The surface this nanobody covered was a helical face of a type II secretion system protein. It offered small alanines, greasy leucine and methionine side chains and several aromatic rings, with acids and lysines among them. Every structure and outcome I describe was computed from a model of the interface, and none was measured.

Here was the target: MHKQAILTQLGYGLTPSTEAQLDRVIAHTVGFENVEKHLIALHDALKAYHGFVALSSNKDYFKIKNEAPSSEMIEEVNDMILKWSAKYKITVEKVPNKNTYYVIGYKS

And here was the starting nanobody: QLQLVESGGGLVQAGGSMRLSCAASGSTPIINMGWHRQAPGKQRELVAAILGIFTEYDDSVKGRFTISRDNTKNTVYLQMNSLKVEDTAVYYCARVKLSTLEVRYWGQGTQVTVSS

Co-folded model of the target and the binder:
């Protein structure tokens, strides 16, 4: 199933709970069909830089998390996320006081 | 201090191929790197860049040149195929800023000469 592939690629178990969470997050993501491929690719590419994509439990968004180990790397990874957002016209919103971005959706 | 040393340049016939290497020294990872070139009487111009998870190319080299990175060797490569006489230039490896493409450090340069 397509949703099961998304969960597996993001490192989640295939359970009714994670599938329901993914359903809510997809429904809440504007223009998800224009986001999905780029978001999965970003997840895979950011792993080398201590970044990854996760499901938010609180807000029904995908999150892009930046856990780089130094202030220099944090800045570089944040710049990568913002360039990605601009290139693919995917709106992100930075979580206050965290190196984390909600994925809002495709900006038409 | 970051030091960049280019190698692999030389003379090649039109239609040929060449691979340039840029070995980086220092403690900073080679995340955002570019290849620039300067032909006689011209300004230096960006040819290709590897910018974290992105690659970018000048239109004149798309499909012919490929930039790549080997983090285990701290080395950036430029594979140049289907070379043309107009590709003749000194090629410089550079550390660039992702957001602006401003060059932070230049290498010494390596000459590439493409003969007809």

I number residues sequentially along each chain, without an antibody scheme. Every swap was made in the binder, on the best version so far, which I call the working design.

We began with p.Asn32Gln in CDR1, where the asparagine hydrogen-bonded to the target's Glu76. The mutant ranked lower, and it could not be placed reliably on the target. Glutamine carries the same amide one carbon farther out, so the extra reach may have spoiled the bond's geometry.

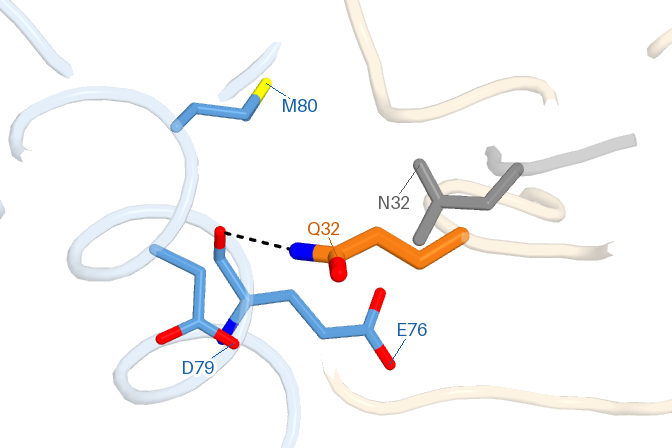
The p.Asn32Gln swap, with the old side chain in gray, the new one in orange and the target's Glu76, Asp79 and Met80 in blue. Throughout, dashed lines are the polar contacts of just the one model drawn; the description keeps to bonds found in a majority of the models.

Next, p.Gly52Ile in CDR2 came with p.Leu98Tyr in CDR3. The glycine grazed the target's Tyr49 and Met80, while the leucine rested against its Asp79, Met80 and Lys83. This was a predicted loss, with no dependable arrangement of the complex. Both swaps added bulk, and either might have crowded the interface.

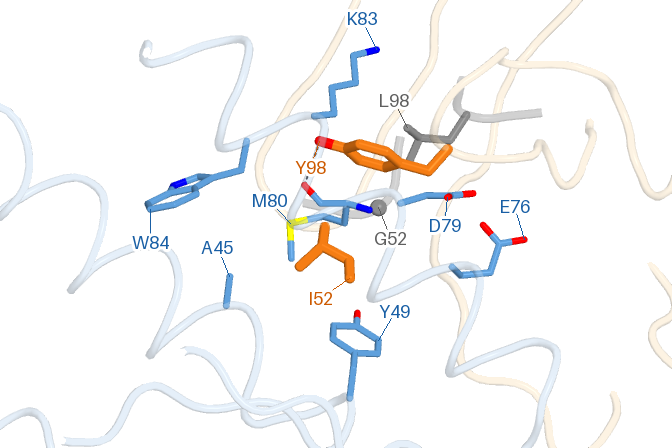
The p.Gly52Ile and p.Leu98Tyr swaps, with target residues including Tyr49, Asp79, Met80 and Lys83.

That same leucine changed in p.Leu98Gly, paired with p.Glu102Pro at a CDR3 glutamate that had no lasting target contact. The pair was expected to hurt, and the binder's position became uncertain. Removing the leucine's packing could have been responsible, as could a loop reshaped by glycine or proline.

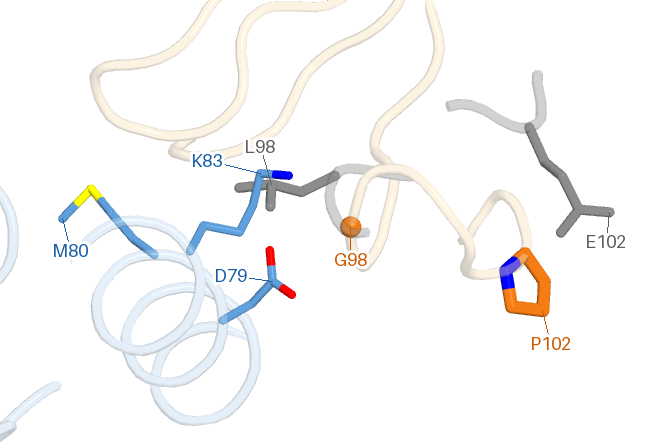
The p.Leu98Gly and p.Glu102Pro swaps, with the target's Asp79, Met80 and Lys83.

Back in CDR1, p.Ile31His replaced an isoleucine lying against the target's Tyr49, Met73 and Glu76. It ranked lower and yielded no trustworthy contacts. A flat, polar ring was probably a poor substitute for a branched hydrocarbon beside tyrosine and methionine.

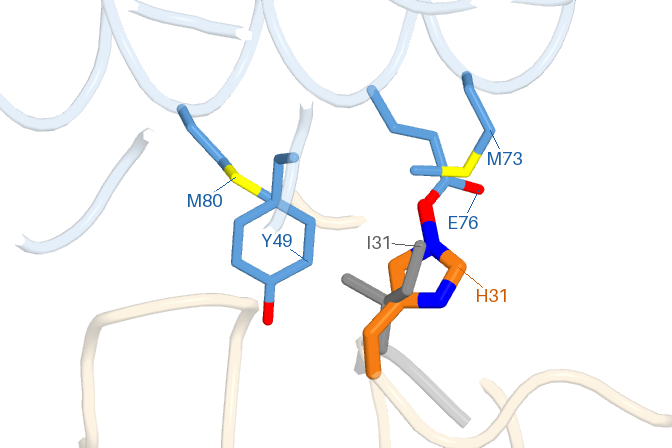
The p.Ile31His swap, with the target's Tyr49, Met73, Glu76 and Met80.

Then p.Gly52Leu changed only the glycine that skimmed the target's Tyr49 and Met80. The prediction was a loss, without a settled pose. I would infer that there was little room here, or that the loop needed glycine's backbone freedom.

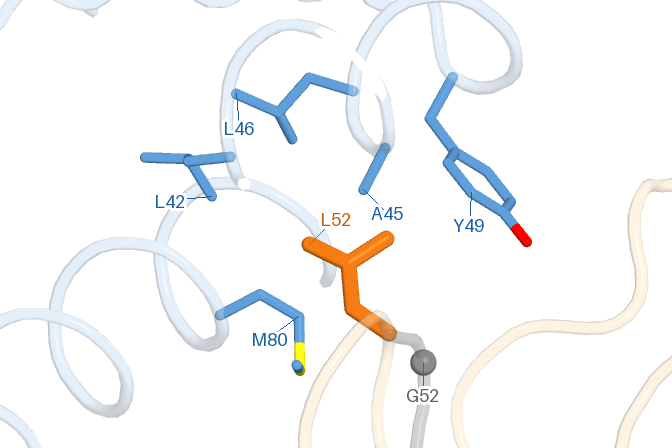
The p.Gly52Leu swap, with the target's Leu42, Ala45, Leu46, Tyr49 and Met80.

One position earlier, p.Leu51Arg replaced a CDR2 leucine that just brushed the target's Lys83. The swap was expected to hurt. No clear binding arrangement emerged, though a positive charge beside a lysine may have contributed.

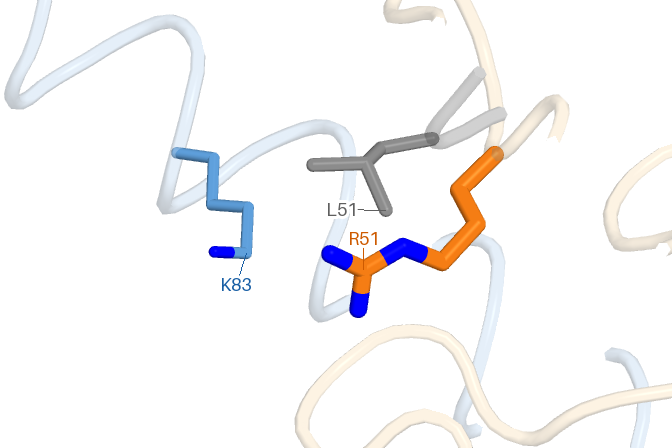
The p.Leu51Arg swap beside the target's Lys83.

Another mutant combined p.Gly52Ile, at the glycine near the target's Tyr49 and Met80, with p.Glu56Tyr, at a CDR2 glutamate salt-bridged to the target's Lys83. It ranked below the working design, and its placement was unreliable. Added bulk and a forfeited charge pair were both plausible causes, and I could not separate them.

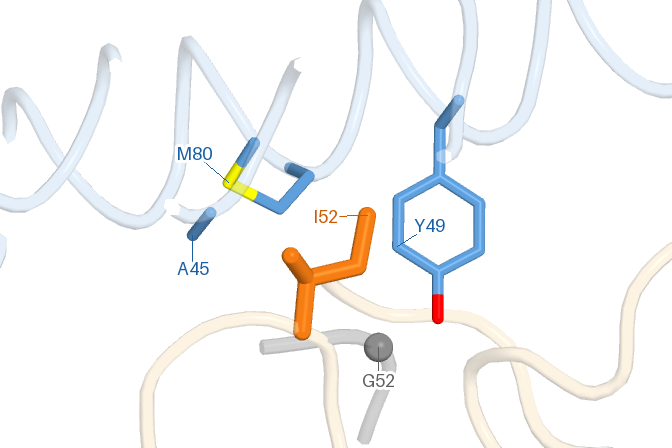
The p.Gly52Ile swap, with the target's Ala45, Tyr49 and Met80.

With p.Phe54Gln we came to a CDR2 ring that nestled against the target's Lys83, Trp84 and Lys87. A predicted loss followed, leaving the new contacts uncertain. Tryptophan and the hydrocarbon stems of lysines make good neighbors for an aromatic ring, and a polar amide probably suited them less well.

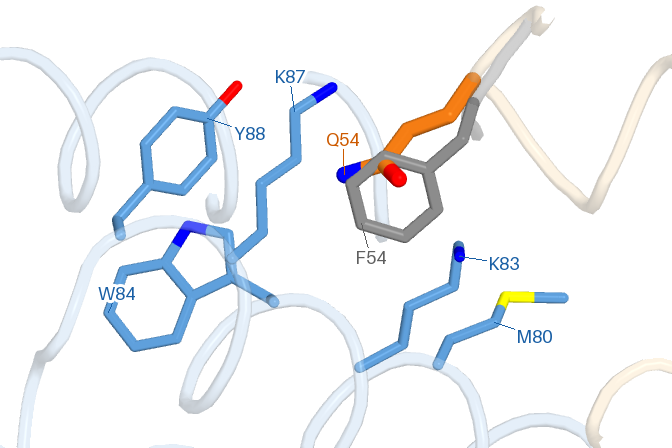
The p.Phe54Gln mutant laid onto the earlier design's pose, with the target's Met80, Lys83, Trp84, Lys87 and Tyr88.

In p.Leu51Phe, an aromatic ring replaced the leucine at the edge of the target's Lys83. This mutant ranked lower, with no convincing pose. Because phenylalanine is neutral, charge repulsion could not be the whole story at this position.

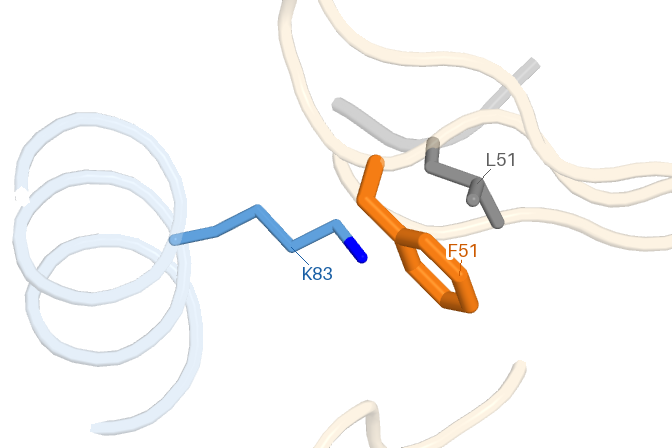
The p.Leu51Phe swap beside the target's Lys83.

That lightly touching leucine became a flexible amine in p.Leu51Lys. Here the prediction was a loss, and the complex was poorly defined. With arginine, phenylalanine and lysine all disfavored, leucine's size and shape may have mattered, perhaps in supporting the loop. The starting nanobody was still the working design.

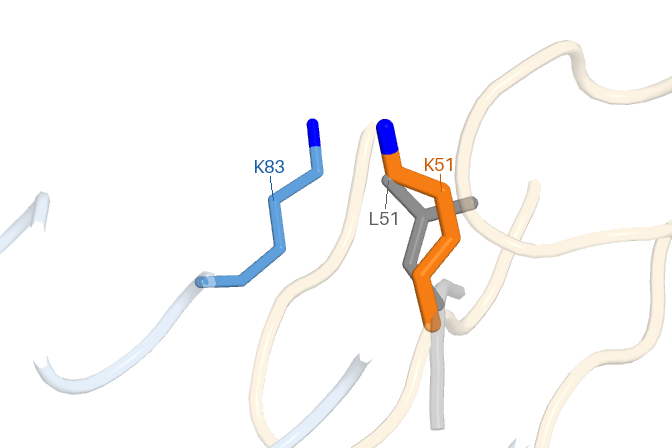
The p.Leu51Lys swap beside the target's Lys83.

Then p.Phe54Trp arrived together with p.Ser99Arg. The phenylalanine lay against the target's Lys83, Trp84 and Lys87, whereas the CDR3 serine had no consistent partner. This was a predicted gain, and both swaps entered the working design. The tryptophan kept the old neighbors, reached the target's Met80 and hydrogen-bonded to its Tyr88, while the arginine leaned on its Asp79.

Elsewhere, the binder's Pro29 met the target's Tyr49 and Met73, and the binder's Asn71 hydrogen-bonded to that tyrosine. The binder's Ile53 left the tyrosine, and its Asn32 lost the bond to the target's Glu76. A broader ring with a hydrogen-bond donor was an appealing explanation, but arginine beside an acid might also have helped.

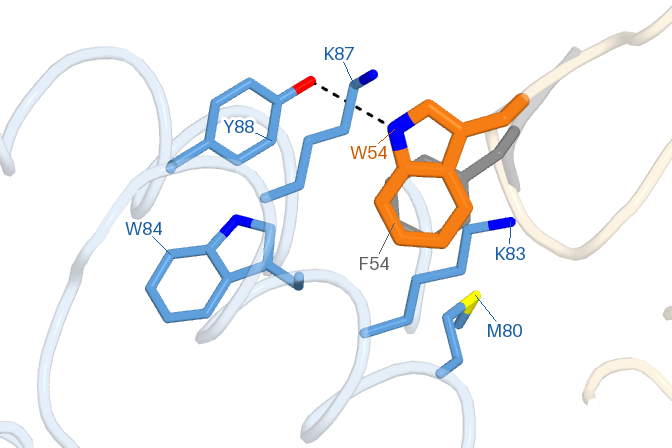
The p.Phe54Trp swap, with the target's Met80, Lys83, Trp84, Lys87 and Tyr88.

The next mutant joined p.Thr28Ile, at a CDR1 threonine without a stable contact, to p.Trp54Phe, at the ring spanning the target's Met80, Lys83, Trp84, Lys87 and Tyr88. It ranked lower and was dropped. The isoleucine found no steady partner, and phenylalanine gave up Met80 and the bond to Tyr88. The binder's Pro29 also left the target's Tyr49, and the binder's Arg104 lost its salt bridge to the target's Glu76. That fitted a preference for tryptophan, although the accompanying swap prevented a clean assignment.

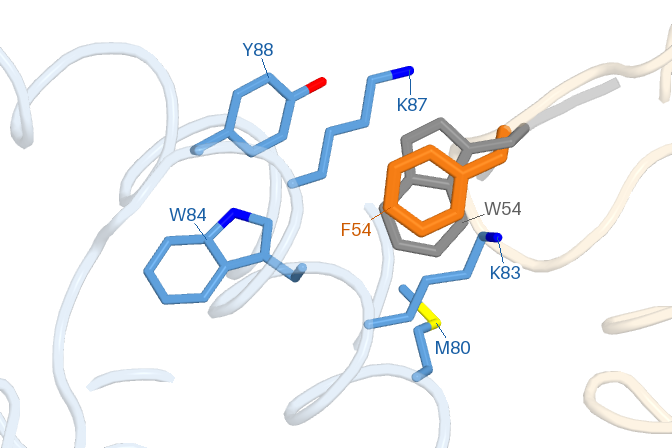
The p.Trp54Phe swap, with the target's Met80, Lys83, Trp84, Lys87 and Tyr88.

In CDR1, p.Ile30Val trimmed a carbon from a residue in glancing contact with the target's Tyr49. It was expected to help and was carried forward. Valine touched the tyrosine just as lightly. The binder's Ile53 gained contact with the target's Met80, while the binder's Asn71 lost its bond to the tyrosine. The loops may have settled differently, but these contacts did not clearly explain the gain.

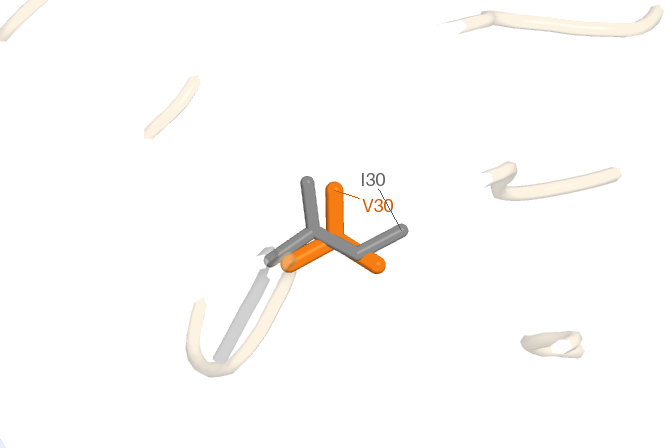
The p.Ile30Val swap, with no target residue near enough to be drawn.

Over in CDR2, p.Ile53Met replaced the isoleucine that now sat against the target's Ala45 and Met80. The mutant ranked far higher and became the working design. Methionine kept both neighbors and extended to the target's Ala41 and Leu42, although the binder's Arg95 lost a salt bridge to the target's Glu72. The longer, unbranched chain probably reached hydrophobic surface that isoleucine could not.

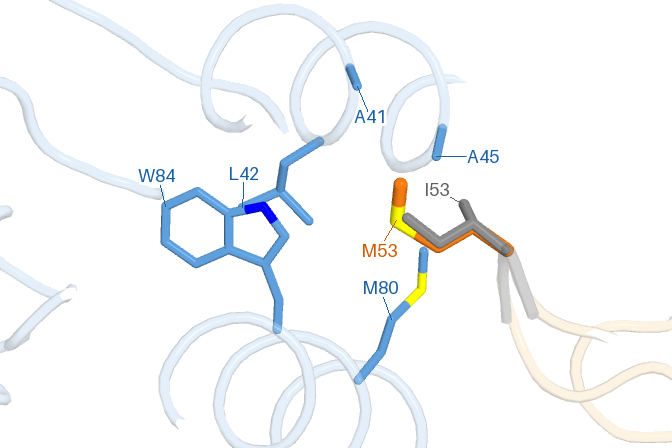
The p.Ile53Met swap, with the target's Ala41, Leu42, Ala45, Met80 and Trp84.

With p.Leu98Ser, a small polar residue replaced the CDR3 leucine then resting on the target's Met80 and Lys83. The predicted loss was large, so leucine stayed. Serine made a backbone hydrogen bond to the target's Asp79, but the leucine's packing vanished, and the binder's Trp54 also lost touch with Met80. The new bond apparently could not make up for uncovering that greasy patch.

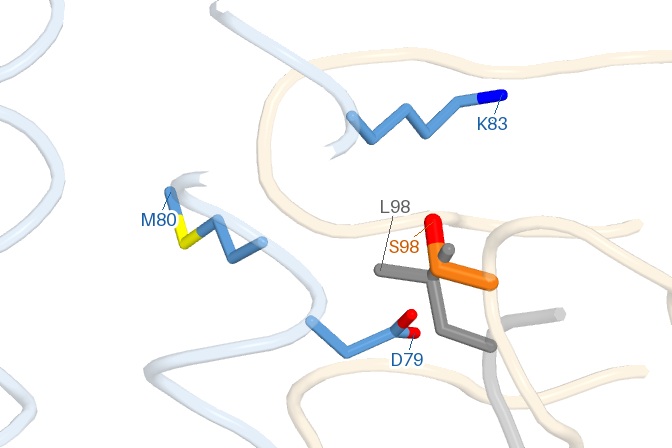
The p.Leu98Ser swap, with the target's Asp79, Met80 and Lys83.

Also in CDR3, p.Arg95Ser replaced an arginine salt-bridged to the target's Glu76. This mutant ranked far lower and was set aside. Serine held no lasting contact, even though the binder's Met53 reached the target's Trp84 and the binder's Leu98 reached the target's Asp79. The charge pair, or the arginine's support of the loop, probably mattered more than that extra packing.

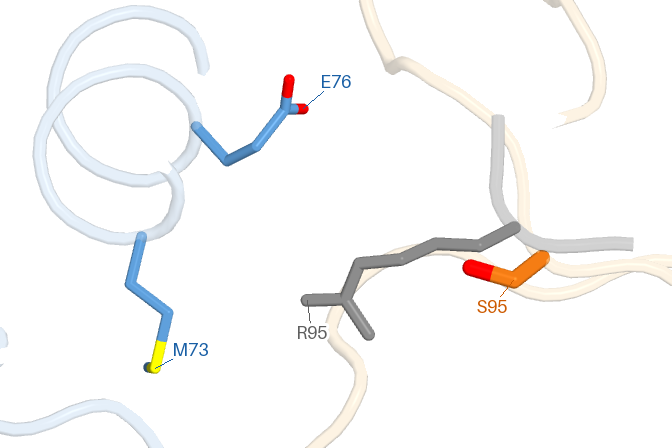
The p.Arg95Ser swap, with the target's Met73 and Glu76.

The best design overall therefore carried p.Ile30Val, p.Ile53Met, p.Phe54Trp and p.Ser99Arg. It ranked far above the start, and its interface was predicted with confidence.

Here was its sequence: QLQLVESGGGLVQAGGSMRLSCAASGSTPVINMGWHRQAPGKQRELVAAILGMWTEYDDSVKGRFTISRDNTKNTVYLQMNSLKVEDTAVYYCARVKLRTLEVRYWGQGTQVTVSS

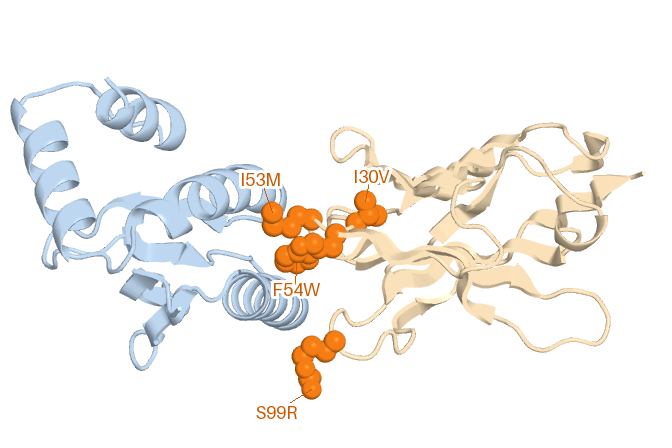
The whole final complex, with the target in pale blue, the binder in pale orange and side chains that differ from the start as orange spheres.

So what did this target want? The predictions favored hydrophobic cover around its Met80. On the binder, that meant a long, flexible Met53 reaching the target's Ala41, Leu42 and Ala45, and a nonpolar Leu98 against its Met80 and Lys83. It also meant an aromatic ring at binder position 54, apparently best a tryptophan, lying against the target's Trp84 and neighboring lysines and hydrogen-bonding to its Tyr88.

For the target's acids, the predictions favored positive partners in CDR3, with the clearest evidence for Arg95 opposite the target's Glu76. The binder's Arg104 bridged to the target's Glu72, Glu75 and Glu76, and the binder's Arg99 lay against the target's Asp79, though neither arginine was tested alone. The target's Tyr49 received packing from the binder's Pro29 and Ile31 and hydrogen bonds from framework Arg69 and Asn71, with valine preferred to isoleucine nearby at binder position 30.

What the predictions disfavored in the binder was bulk at Gly52, large or basic replacements for Leu51, a longer amide at position 32, and the polar substitutes tried at positions 31 and 54. Above all, they argued against cutting Arg95 or Leu98 down to serine.